Q: The target is a Bacteroidota protein containing a translation elongation factor EFTu/EF1A C-terminal domain.

Target sequence: MNSDFLIVKAKFTLYPTDEGGRKTPIVSGYRPDHVFEYKENSDDLIMAYVGDVNFEGQESLSPGESVMATIRFLRHGDIERFMQIGRVWWIHEARNRIGEAEIITI

Starting nanobody, numbered sequentially: QVQLQESGGGLVEAGGSLRLSCLGSGLILRFVSVGWFRQAPGKEREFVASIRTNLSNTNYADSVKGRFTISRDNAKNTVYLQMSSLKPEDTAVYYCAGKRFLEYSVWGQGTQVTVSS

A: All structures and binding outcomes here are computed predictions, not measurements.

Q: What does R100L do in the binder's CDR3?

A: Predicted affinity falls. Arg100 only grazes the target's Glu100, yet leucine leaves no reliable pose. Positive charge near that acid may matter.

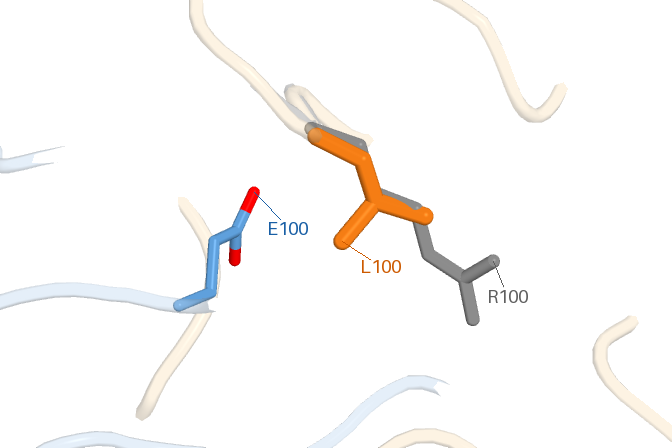
R100L beside target Glu100, with the old side chain gray, the new orange and the target blue. Each close-up shows one of several predicted models, with close polar atoms joined by dashes; the text counts only contacts that most of the models share.

Q: And L29R+V32Y in CDR1?

A: The pair is less likely to bind, by the model. Leu29 rests against target Ser42, its backbone hydrogen-bonding to Arg97, while Val32 meets target Tyr15. The larger replacements cannot be placed confidently, and their effects are inseparable.

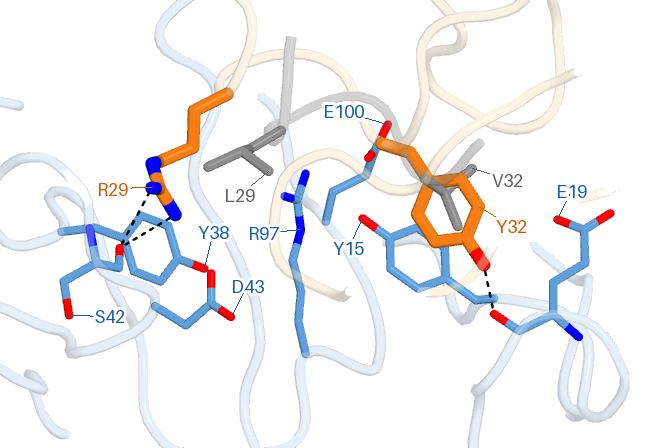
L29R+V32Y with target Tyr15, Ser42 and Arg97.

Q: What about L27E+L29G+R30Q+F31V, also in CDR1?

A: Predicted affinity drops, and the pose becomes uncertain. Leu27 merely brushes target Asn41, but the Leu29 and Phe31 backbones bond to target Arg97, and Arg30 engages target Ser42 and Trp90. Glycine and smaller side chains may loosen this arrangement.

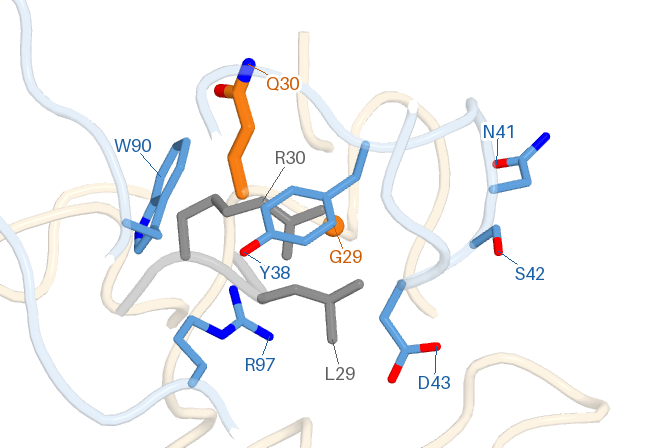
R30Q and L29G with target Ser42, Trp90 and Arg97.

Q: How does L29Q+N54G+N57D+R100K fare across the three loops?

A: By the model, it is much less likely to bind, with no dependable pose. Of the original residues, only Leu29 makes substantial contacts. CDR2's Asn57 lies near target Asp18, so aspartate might be repelled, but no replacement is isolated.

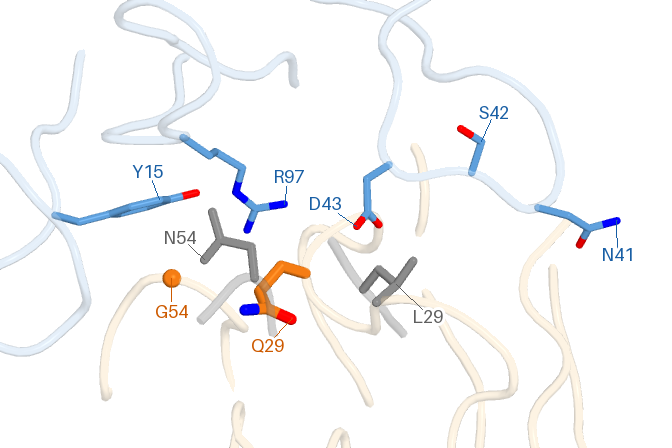
L29Q and N54G with target Ser42, Asp43 and Arg97.

Q: And L29R+N54M?

A: Predicted affinity falls. Leu29's contacts give way to an unresolved pose, as does Asn54's faint touch on target Asp43 and Arg97. Either replacement could be responsible.

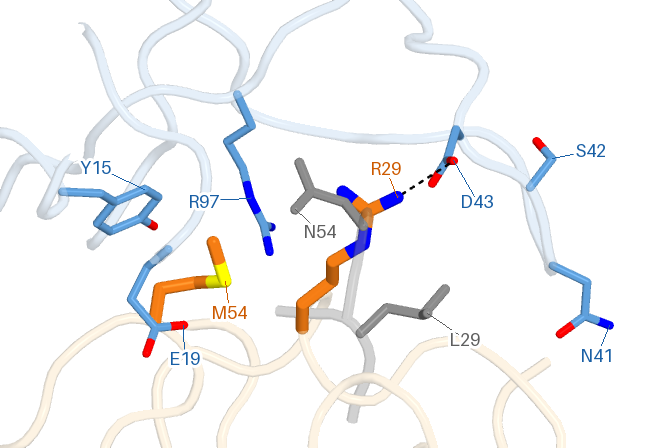
L29R+N54M with target Ser42, Asp43 and Arg97.

Q: What does N54S do alone?

A: Predicted affinity falls sharply, and no convincing pose emerges. Asn54's marginal contacts do not explain so large a loss.

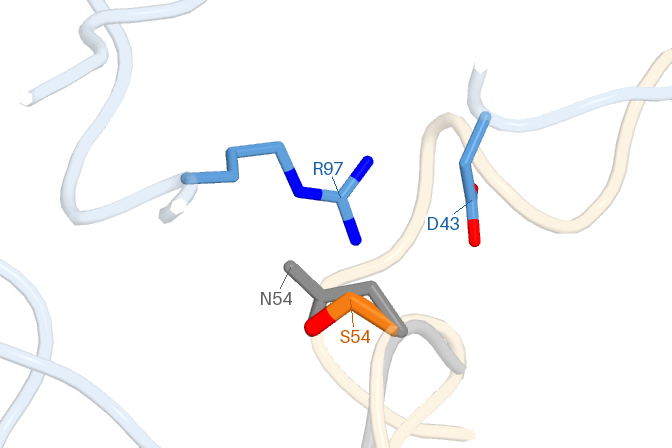
N54S laid onto the earlier pose, with target Asp43 and Arg97.

Q: What about S33N+R52L, in CDR1 and CDR2?

A: Predicted affinity rises, making this the working design. Asn33 hydrogen-bonds to target Glu19, which serine hardly reached. Leu52 gives up arginine's bond to the target's Asp18 backbone but stays against Glu19, and the binder's Asn54 gains a bond to Glu19's backbone. A closer fit around this acidic loop plausibly explains the joint gain.

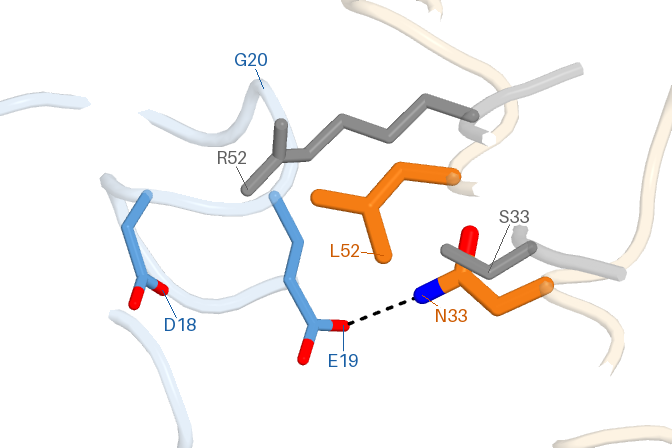
R52L and S33N with target Asp18, Glu19 and Gly20.

Q: What does R100E do to that design?

A: It becomes far less likely to bind, by the model, and lacks a trustworthy pose. Arg100 sits lightly against target Val88 and Glu100, so the replacement probably brings like charges together.

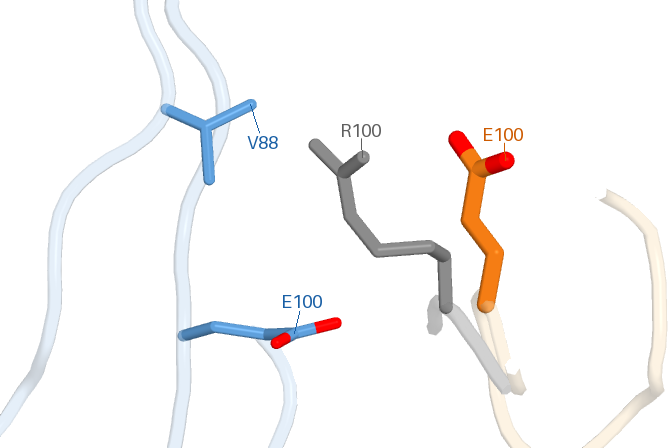
R100E laid onto the earlier pose, with target Val88 and Glu100.

Q: And F101A next door?

A: Predicted affinity rises, and Ala101 joins the working design. Phenylalanine spreads over target Lys11, Val88 and residues 100 to 102. Alanine instead touches target Thr13 and keeps the backbone bond to Glu100. A small side chain may let CDR3 settle better against these strands.

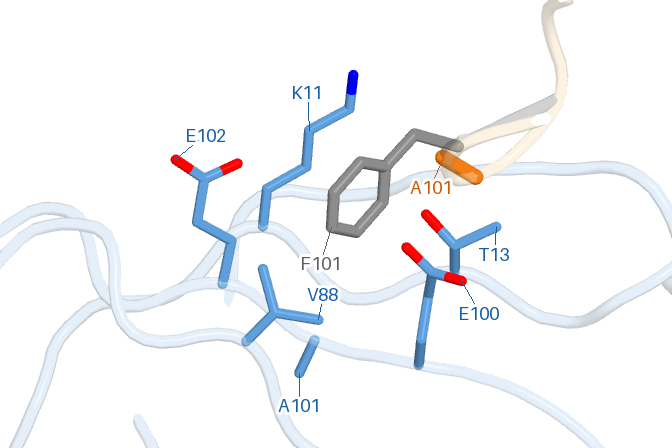
F101A with target Lys11, Thr13, Val88 and Glu100.

Q: How does L29S+A101N compare?

A: The model finds it less likely to bind, despite new hydrogen bonds. Asn101 bonds to target Thr13 and Glu102, and Ser29's backbone to target Arg97, where Leu29 now has no stable contact. But the binder's Phe31 loses its packing against target Tyr38, Trp90 and Arg97, which may outweigh the gains.

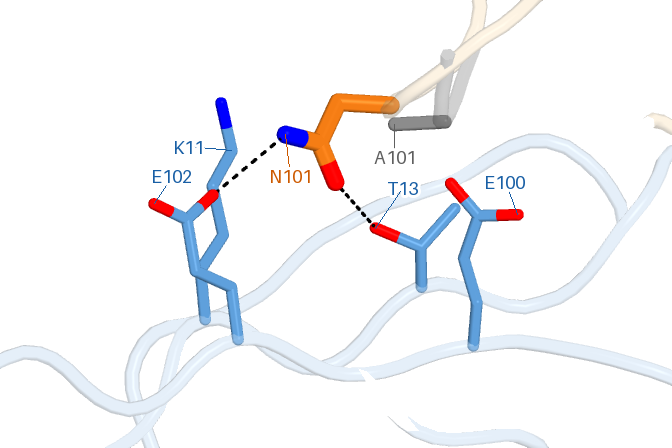
A101N with target Lys11, Thr13, Glu100 and Glu102.

Q: What about F31S in CDR1?

A: Predicted affinity falls. Phenylalanine contacts target Tyr38, Trp90 and Arg97, whereas serine reaches only Trp90. This aromatic patch seems to favor a large side chain covering it.

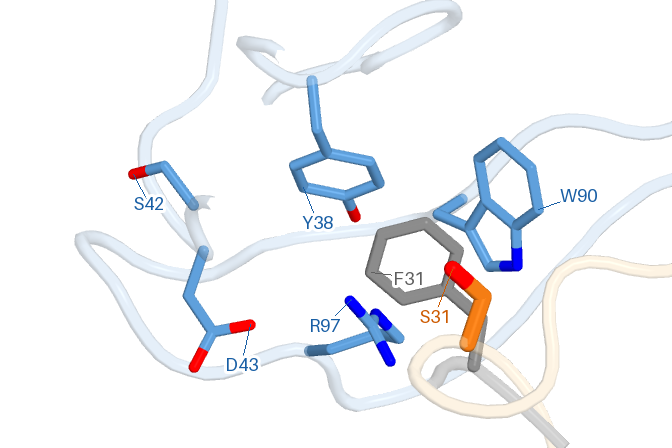
F31S with target Tyr38, Trp90 and Arg97.

Q: And R100K+L102I in CDR3?

A: Predicted affinity plunges, with no settled pose. In the working design, Arg100 forms a salt bridge with target Glu100, and Leu102 nestles against target Thr13, Pro16, Gly64 and Glu65. Charge and hydrophobicity are preserved, so shape probably matters at one or both positions.

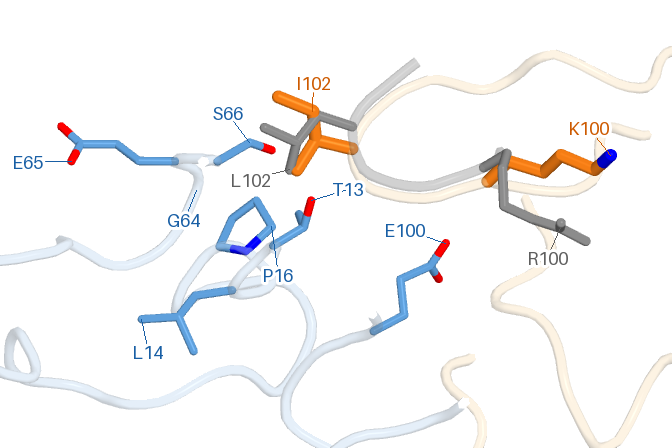
L102I and R100K with target Thr13, Pro16, Gly64 and Glu100.

Q: What happens with T53E+N54S in CDR2?

A: This variant is much less likely to bind, by the model. Glu53 turns threonine's hydrogen bond with target Arg97 into a salt bridge, but Ser54 loses asparagine's hold on the target's Glu19 backbone and Gly20. Since N54S alone was costly earlier, it is the likelier cause.

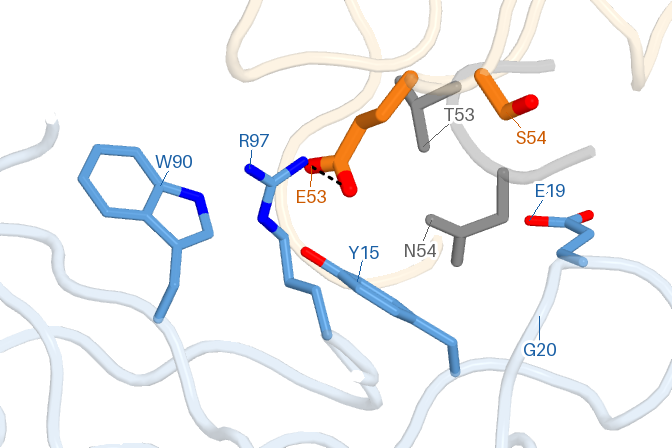
T53E+N54S with target Glu19, Gly20 and Arg97.

Q: And N54G?

A: Predicted affinity declines. Glycine makes neither of those contacts, and the salt bridge from binder Arg100 to target Glu100 also disappears. Asparagine may help steady the wider interface.

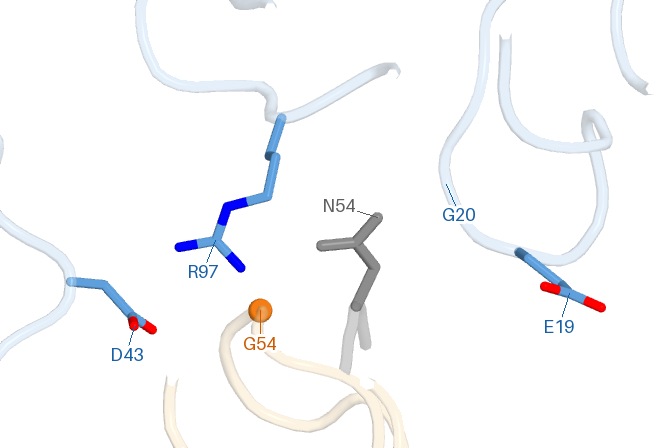
N54G with target Glu19, Gly20, Asp43 and Arg97.

Q: What about L29R+R30W+V32Y+Y104W, in CDR1 and CDR3?

A: Predicted affinity rises, and all four enter the working design. The pose shifts: Arg29 takes over from Phe31 against target Tyr38 and Trp90, with backbone bonds to Trp90 and Arg97. Trp30 trades arginine's contacts with target Ser42 and Asp43 for Val88. Tyr32 reaches target Tyr15 and Glu19, where valine had no lasting contact, and Arg100 adds a salt bridge to target Glu102. Position 104 has no steady contact either way. L29R+V32Y lost ground in the starting design, so context evidently matters.

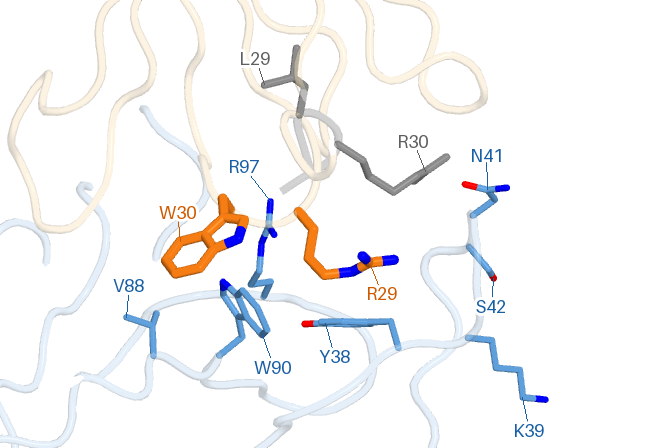
L29R and R30W, with the old binder laid onto the new pose, near target Tyr38, Val88, Trp90 and Arg97.

Q: How does F31Q+Y32D+L52A+L102R fare?

A: Predicted affinity falls steeply, and the pose is unclear. Phe31 now only skims target Arg97, but the other replacements remove packing side chains. They may also put an acid near target Glu19 and a charge into Leu102's niche. No single cause can be separated.

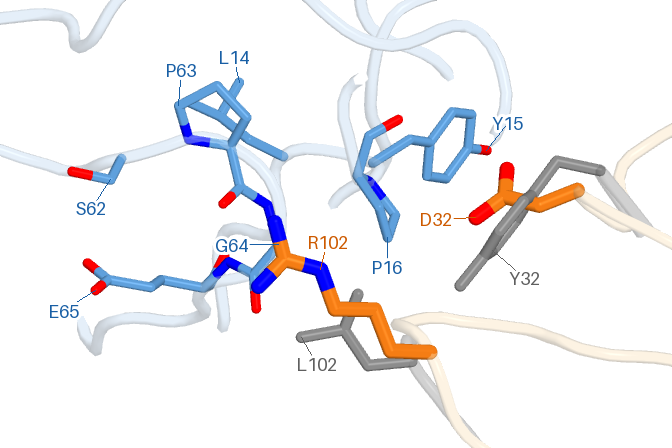
L102R and Y32D laid onto the earlier pose, with target Tyr15, Pro16 and Gly64.

Q: And I28V in CDR1?

A: Predicted affinity is essentially unchanged, so Ile28 stays. Both residues bond to target Arg97 through their backbone, which presumably makes the lost methyl group unimportant.

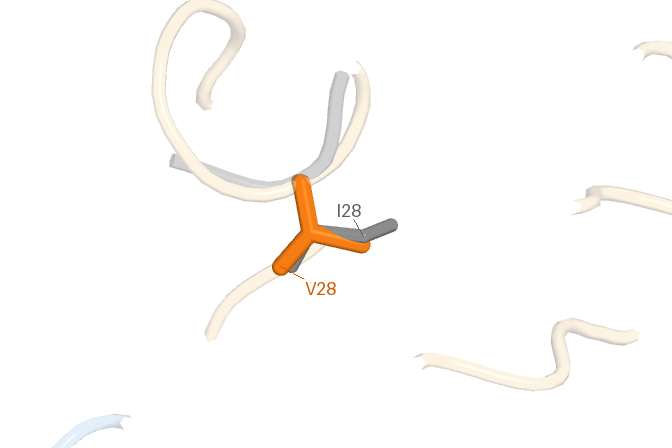
I28V, with no target residue close enough to draw.

Q: What does R100E do in this setting?

A: The design is less likely to bind, by the model. Arginine's salt bridges to target Glu100 and Glu102 vanish, and both it and Trp30 lose contact with target Val88. A new bridge from binder Arg29 to target Asp43 does not compensate. Charge repulsion again seems likely.

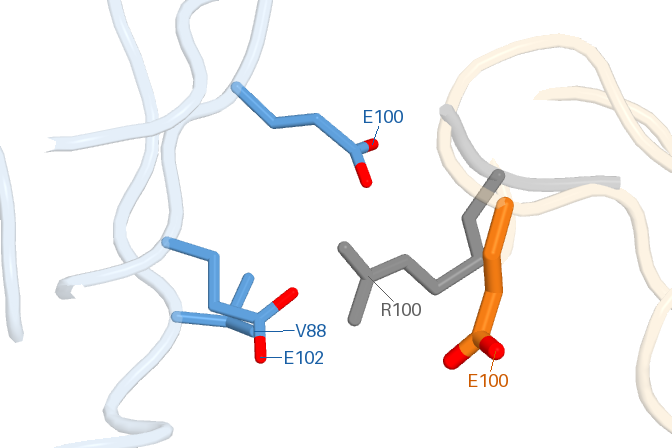
R100E with target Val88, Glu100 and Glu102.

Q: Which design is best overall?

A: The one combining S33N+R52L, F101A and L29R+R30W+V32Y+Y104W. By the model, it is far more likely to bind than the start, and its interface is confidently predicted.

Final sequence: QVQLQESGGGLVEAGGSLRLSCLGSGLIRWFYNVGWFRQAPGKEREFVASILTNLSNTNYADSVKGRFTISRDNAKNTVYLQMSSLKPEDTAVYYCAGKRALEWSVWGQGTQVTVSS

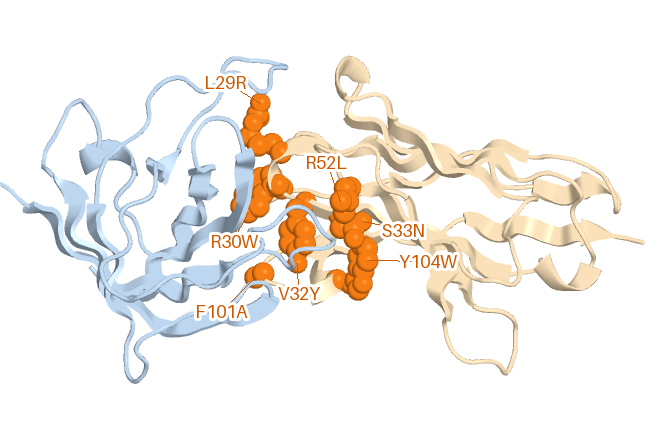
The final complex, with the target pale blue, the binder pale orange and the changed side chains as orange spheres.

Q: What does this target want from a binder?

A: In CDR3, the predictions favor Arg100 facing the target's Glu100 and Glu102, a small Ala101 with its backbone bonded to target Glu100, and a hydrophobic Leu102 against target Thr13, Pro16, Gly64 and Glu65.

Around target Glu19, they favor polar partners in Asn33 and Lys99, with packing from Tyr32 and Leu52. Target Arg97 takes hydrogen bonds from Thr53 and the backbones of binder residues 28 and 29. Large CDR1 side chains cover the nonpolar surface: Arg29 on target Tyr38 and Trp90, and Trp30 on Val88. The CDR1 replacements and Leu52 are supported only in combination.

The predictions argue against an acid or leucine at binder position 100, phenylalanine at 101, and leaving the target's Trp90 patch uncovered. They also favor keeping Asn54: although it is not among the final design's main contacts, every trial replacing it lowers predicted affinity.